Q: What are the two sequences?

A: The target is a sigma-70 family RNA polymerase sigma factor from Paenibacillus larvae, possibly just one domain: MSIGYNPHLGYEDQIIPAYEKMVHSVARKYRSCIGAGLDYDDLVSVGMIGLIQAFRNYDPDRLNRKVSSFSTYAFNMIKWSIQRFFGG

The starting design is a 74-residue minibinder: GNLSKKEIEAIRDDIGNFIRQPFFPEHIQSLEDIEELADIFAEALSMELGIEDVEEVRRLIKSLLLEGFEKANQ

Computed backbone of the complex, before any changes:
Amino acid sequence: MSIGYNPHLGYEDQIIPAYEKMVHSVARKYRSCIGAGLDYDDLVSVGMIGLIQAFRNYDPDRLNRKVSSFSTYAFNMIKWSIQRFFGG
Amino acid sequence: GNLSKKEIEAIRDDIGNFIRQPFFPEHIQSLEDIEELADIFAEALSMELGIEDVEEVRRLIKSLLLEGFEKANQ
């Protein structure tokens, strides 16, 4: 069984579901930016990619900023992923 | 409540970090956003800390988020 693991957070299949609603919280704020050919599920998919990347990259020992909690790091990564999706 | 001092401090530290971020006042457009974040963090932090009383965690987080929101809008 191949399950993603982060020594600071644990197993991916335990952590990612706990933060899935955060992806929706962020994605909803960009709903009005959706143009033709995109829908809300596209924003959620992009945000989920950001969350997964946050999980895999999270290392509080290497974060030299005030961002030390995973919840803060994940929120920023989700937001950035969705913003980048719109060419920002 | 039912939370230990160590559990309270852990929750306060995490939520305090979140509230201090520039994105926090930008994200909160209504009290429903606070309720939503409280639900998210209660589920996530209760799992991470091994706390069974998720509602007690939620009440603490909601109070911290409200305090942070009021400070940001003063």
């Amino acid at each position: 069984m191949s399950i993603g693991y982060n020594p600071h957070l644990g197993y991916e299949d335990q952590i990612i579901p706990a933060y899935e609603k955060m992806v929706h919280s962020v994605a909803r704020k960009y709903r009005s930016c959706i143009g033709a050919g995109l829908d809300y599920d596209d924003l959620v998919s992009v945000g989920m990619i950001g969350l997964i990347q946050a999980f895999r990259n999270y290392d509080p020992d290497r974060l030299n900023r005030k961002v030390s909690s995973f919840s803060t790091y994940a929120f920023n990564m989700i937001k950035w992923s969705i913003q980048r999706f719109f060419g920002g | 409540g039912n939370l230990s001092k160590k559990e309270i401090e852990a929750i306060r530290d995490d939520i305090g970090n979140f509230i201090r971020q520039p994105f926090f006042p930008e994200h909160i457009q209504s009290l429903e956003d606070i309720e939503e974040l409280a639900d998210i963090f209660a589920e996530a932090l209760s799992m991470e800390l091994g706390i069974e009383d998720v509602e007690e965690v939620r009440r603490l987080i909601k109070s911290l988020l409200l305090e942070g929101f009021e400070k940001a809008n003063q």

Q: Where is the site?

A: The binder's first two helices and connecting loop lie against two mostly helical target stretches, around A18 to K29 and S69 to K79. Every structure and outcome here is computed, and none is measured. Each trial mutates the parent, meaning the best binder so far.

Q: What do N17→Q, F23→T, D33→R and F41→Q do in trial 1?

A: Computed binding goes down sharply. No reliable complex emerges, so explanations are inferences. Binder F23 and F41 lose rings that rest on target F75 and M22 respectively, while arginine replaces an aspartate paired with target K29.

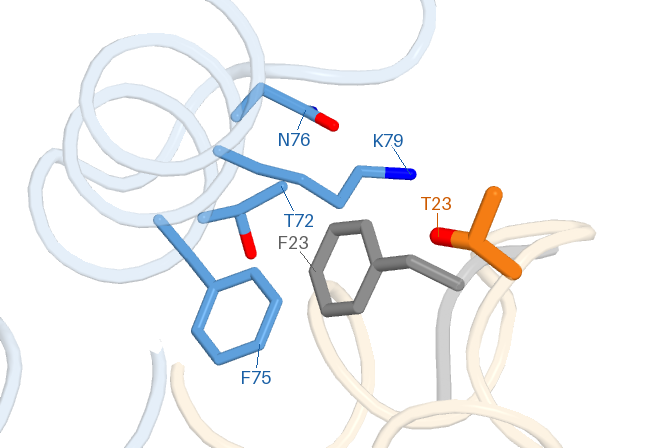
F23→T, overlaid on the parent's pose near target F75, N76 and K79, with the old side chain gray, the new orange and target residues blue. These views use one predicted model apiece and draw its polar contacts as dashes; the discussion ignores those that don't recur across predictions.

Q: Trial 2 has F23→W, Q29→E, E36→N and A44→W.

A: The predicted effect is strongly negative, and the placement is uncertain. Asparagine cannot keep binder E36's salt bridge to target R28, and tryptophan may crowd target Y19, where binder A44 sits.

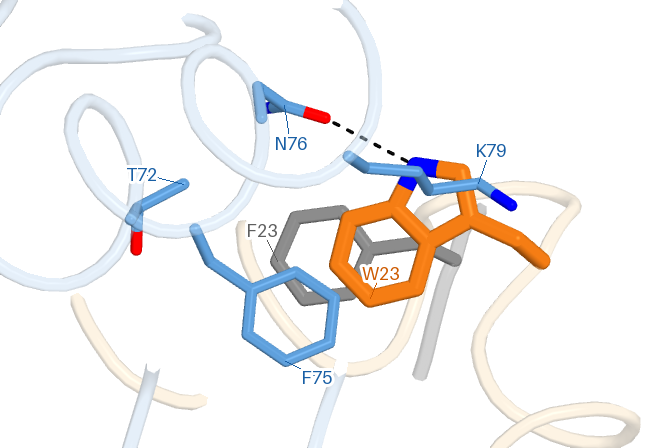
F23→W beside target F75, N76 and K79.

Q: And trial 3, with N17→A, Q21→E, E36→D and M47→Q?

A: It comes out behind in the prediction, without a dependable pose. Aspartate keeps binder E36's charge but may not reach target S25 and R28. Binder Q21 and M47, which touch target T72 and A18 respectively, also change.

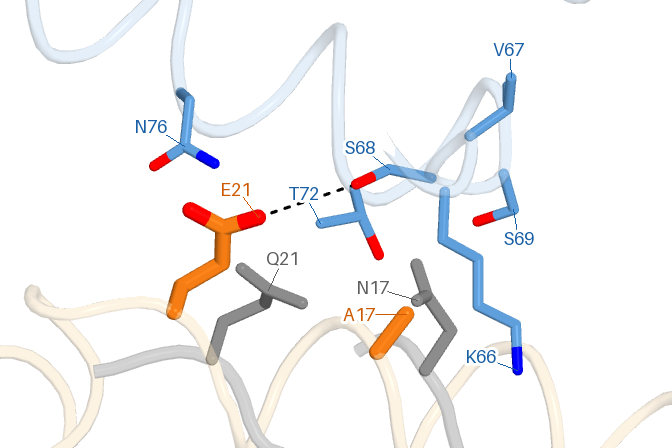
N17→A and Q21→E near target S69 and T72.

Q: Trial 4 brings F23→L, Q29→K, F41→Y and A44→R.

A: These are predicted to weaken binding greatly, leaving the geometry unresolved. The new lysine could repel target K29, while tyrosine and arginine put polar groups into snug contacts at target M22 and Y19.

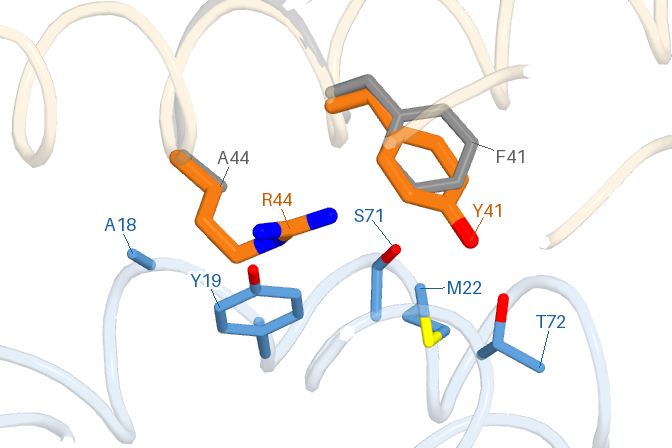
A44→R and F41→Y, overlaid on the parent's pose near target Y19, M22 and S71.

Q: What about F23→R, D33→M, E36→A and L37→I in trial 5?

A: Computed binding falls steeply, with no trustworthy docking. The salt bridges to target R28 and K29 both lose their acids, and arginine replaces a ring beside target K79, plausibly adding repulsion.

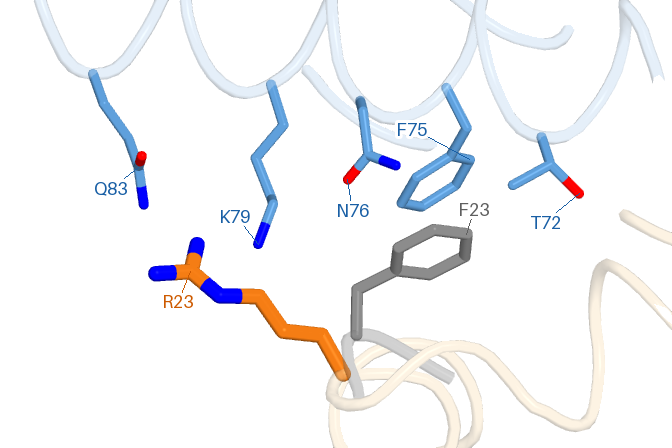
F23→R, overlaid on the parent's pose near target F75 and K79.

Q: Trial 6 combines Q29→A, D33→R and E48→D.

A: It lands far behind in the prediction, again without a clear pose. The charge facing target K29 reverses, and shortening binder E48 may break its hydrogen bond to target Y19.

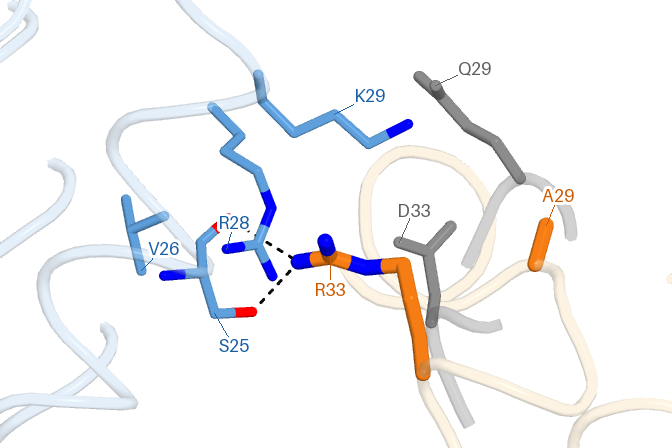
D33→R and Q29→A near target R28 and K29.

Q: How do D14→A, F23→Y, H27→F and I28→V fare in trial 7?

A: The predicted effect is strongly positive, and all four enter the parent. Binder Y23 keeps the old ring's packing and adds a hydrogen bond to target N76. Binder F27 gives up histidine's hydrogen bonds but nestles among target V26, K29, F75 and K79. Binder A14 trades contact with target S69 for a backbone hydrogen bond to T72, while binder V28 makes no lasting contact.

Binder L37 and F41 now reach target F75, and binder E48's hydrogen bonding moves from target Y19 to F70 and S71. Better burial around target F75 may help, though no mutation is isolated.

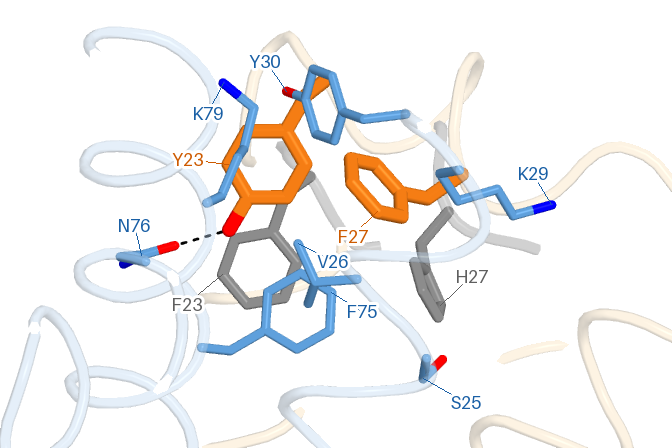
H27→F and F23→Y among target V26, K29, F75, N76 and K79.

Q: Trial 8 makes A14→T, F18→Y and E36→A.

A: Computed binding drops heavily, and no convincing complex forms. Alanine removes binder E36's links to target S25 and R28. Threonine may crowd target T72, and tyrosine's hydroxyl may suit the greasy patch at target F75 poorly.

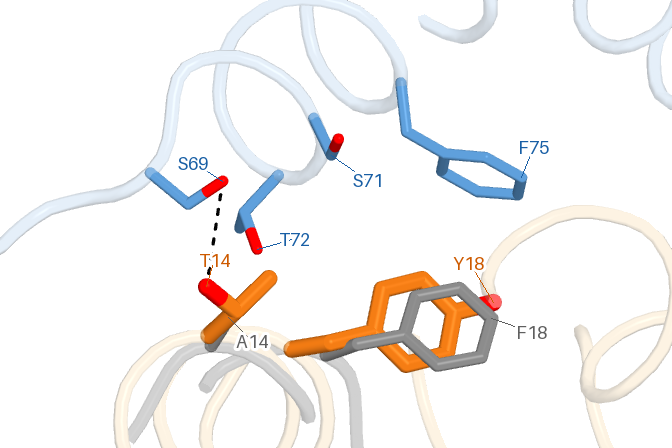
A14→T and F18→Y near target T72 and F75.

Q: What follows from D13→E, N17→D, F41→L and A44→G in trial 9?

A: They are predicted to weaken binding. Binder L41 only grazes target M22 and S71 and misses F75, all of which phenylalanine covers. Binder E13 loses the hydrogen bond to target S68. Binder D17 and G44 form backbone-involving hydrogen bonds to target S68 and Y19 respectively, apparently too little to offset the thinner packing.

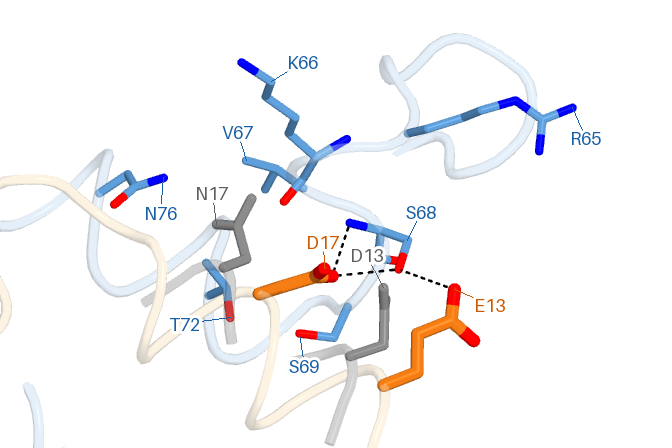
N17→D and D13→E near target V67, S68 and T72.

Q: Trial 10 tries A14→D, N17→F, M47→L and E52→K.

A: The predicted effect is negative. Binder D14 hydrogen-bonds to target S69 and T72. Binder F17 lies on target V67 and T72 but loses asparagine's bond to the K66 backbone. Binder L47 loosens methionine's hold on target A18 and Y19, and binder position 52 stays clear of the target. The contacts reveal no single cause.

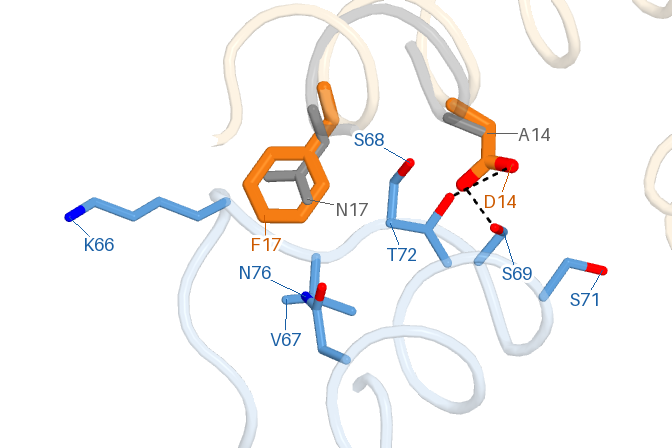
N17→F and A14→D near target V67, S69 and T72.

Q: And F18→E, L37→V and L45→Q in trial 11?

A: This variant comes out far behind in the prediction, its placement undetermined. Binder F18 and L37 cover target F75, and binder L45 touches target S71. Smaller or polar replacements probably erode that packing.

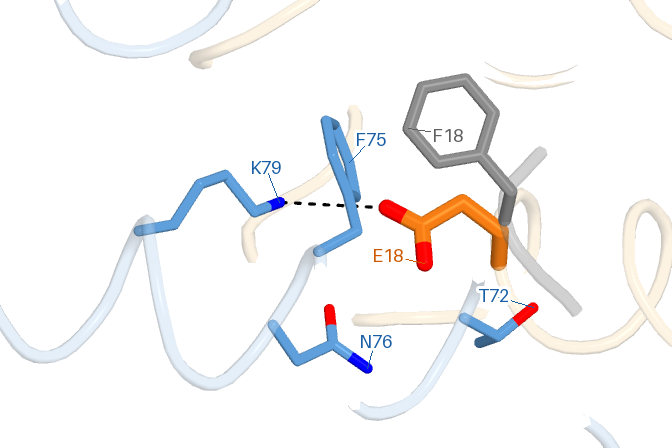
F18→E beside target T72 and F75.

Q: Trial 12 introduces A14→I, A44→V and E48→R.

A: Computed binding goes far down. Binder E48 hydrogen-bonds to target S71 and the F70 and S71 backbone, whereas arginine merely brushes target H8, L9, I15 and Y19. Binder I14 touches target S69 but loses the bond to T72. Binder V44 still meets target Y19, yet binder L37 and F41 leave target F75, suggesting a shifted fit.

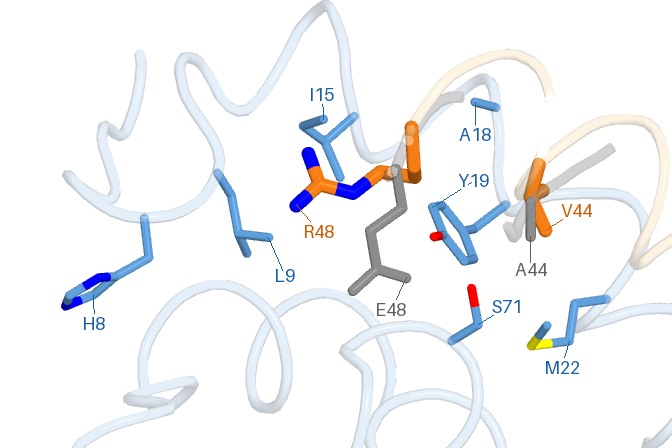
E48→R and A44→V near target I15, Y19 and S71.

Q: What happens with A14→Q, F18→W, F27→Y and A44→W in trial 13?

A: They are predicted to weaken binding severely, and no pose is credible. Every side chain grows, so crowding near target T72, F75 or Y19 is plausible.

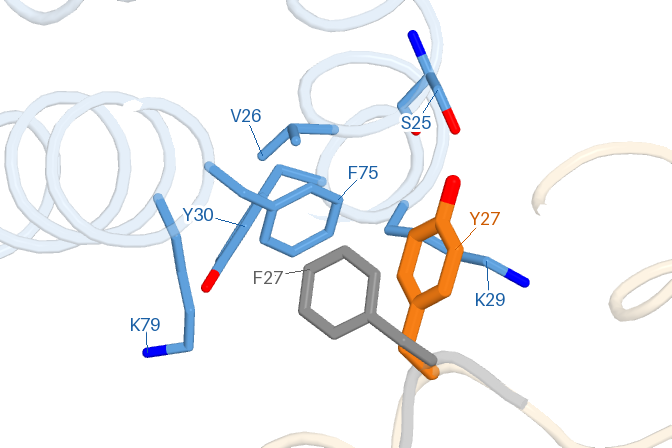
F27→Y, overlaid on the parent's pose near target V26, K29 and F75.

Q: Trial 14 has N17→Y, Q29→E and L37→W.

A: It comes out ahead in the prediction, and all three carry forward. Binder Y17 gives up the bond to target K66, covers target V67 and T72, and hydrogen-bonds to target N76, which phenylalanine's side chain cannot do. Binder E29, previously a glutamine out of contact, pairs with target K29. Binder W37 extends leucine's contact with target F75 across M22, S25 and V26. Any of these could contribute, despite binder A14 losing its bond to target T72.

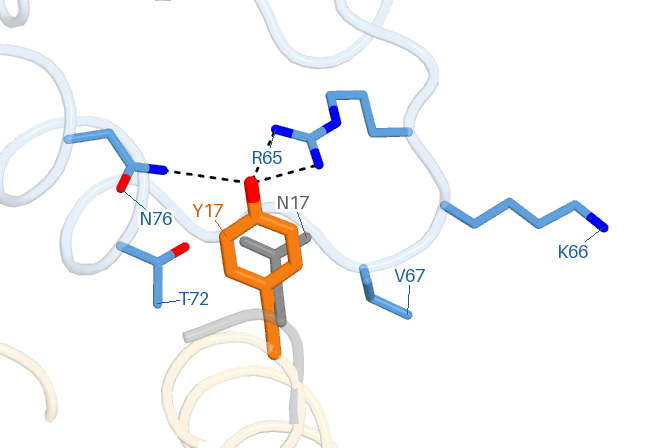
N17→Y beside target V67, T72 and N76.

Q: How about F18→P, E26→Q, E43→I and E48→Q in trial 15?

A: The predicted effect is heavily negative, with no settled arrangement. Proline removes a ring from target F75 and may distort the binder's first helix. Binder E43's salt bridge to target K21 becomes impossible, and neutralizing binder E48 may compromise its hydrogen bonds.

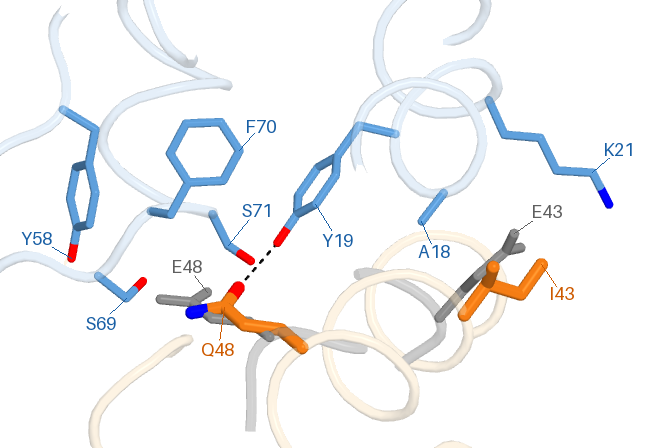
E48→Q and E43→I near target K21, F70 and S71.

Q: Trial 16 makes D13→L, I40→M and E48→I.

A: Computed binding declines sharply. Binder L13 gains contact with target K66, and binder M40 adds target S25 to K21 and M22. Binder I48 lies against target Y19, V67 and F70 but cannot make glutamate's hydrogen bonds. The links from binder Y17 to target N76 and binder E29 to target K29 also vanish, so lost polar contacts may outweigh the added packing.

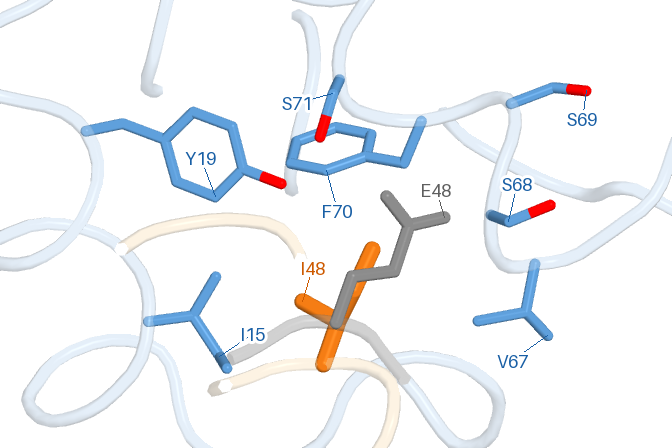
E48→I near target Y19, V67, F70 and S71.

Q: And Y17→L, D33→S and F41→E in trial 17?

A: The variant falls far behind in the prediction, with no reliable structure. Leucine cannot hydrogen-bond to target N76, and glutamate puts a charge against nonpolar target M22. Binder D33 now only skims target K29, so its replacement probably matters less.

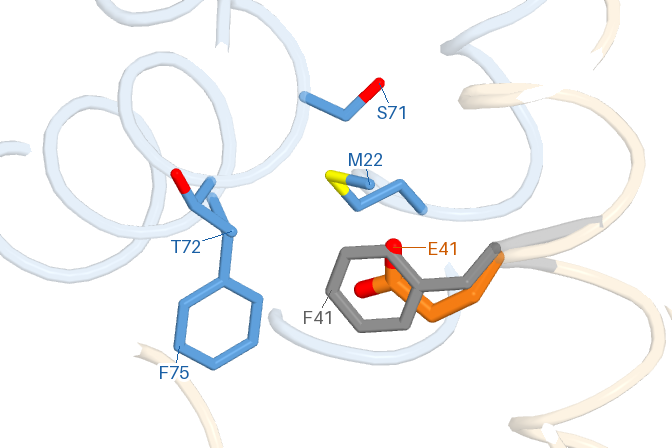
F41→E, overlaid on the parent's pose near target M22 and S71.

Q: Which design is best overall?

A: The one from trial 14, combining D14→A, N17→Y, F23→Y, H27→F, I28→V, Q29→E and L37→W. Its modelled interface is confident, and its predicted binding is far better than the start's: GNLSKKEIEAIRDAIGYFIRQPYFPEFVESLEDIEEWADIFAEALSMELGIEDVEEVRRLIKSLLLEGFEKANQ

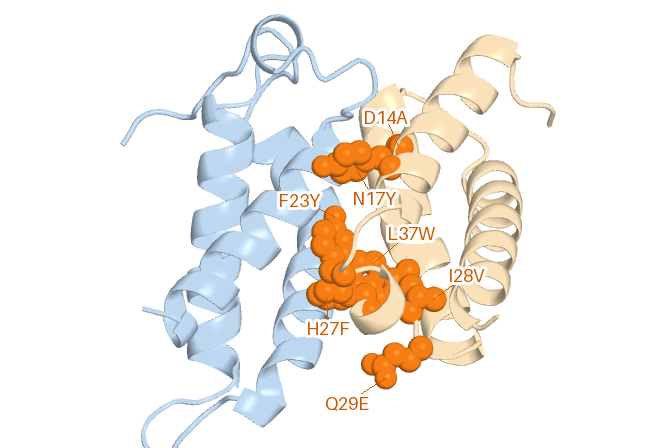
The final complex, target pale blue and binder pale orange, with side chains that differ from the start as orange spheres.

Q: What does this target want from a binder?

A: The predictions favor aromatic cover for target F75 and its neighbors, from binder F18, Y23, F27 and W37, with binder I40 and F41 on target M22. Tyrosines at binder 17 and 23 combine packing with hydrogen bonds to target N76.

They also favor glutamates at binder 29, 36 and 43, facing target K29, R28 and K21 respectively, and at binder 48, bonding to target F70 and S71. Alanine suits binder 14 and 44, and methionine binder 47.

Avoid positive charges facing the target's basic residues, bulk at binder 14 or 44, and replacing binder F18, E36, F41 or E48. Since mutations always come in groups, these preferences remain inferences.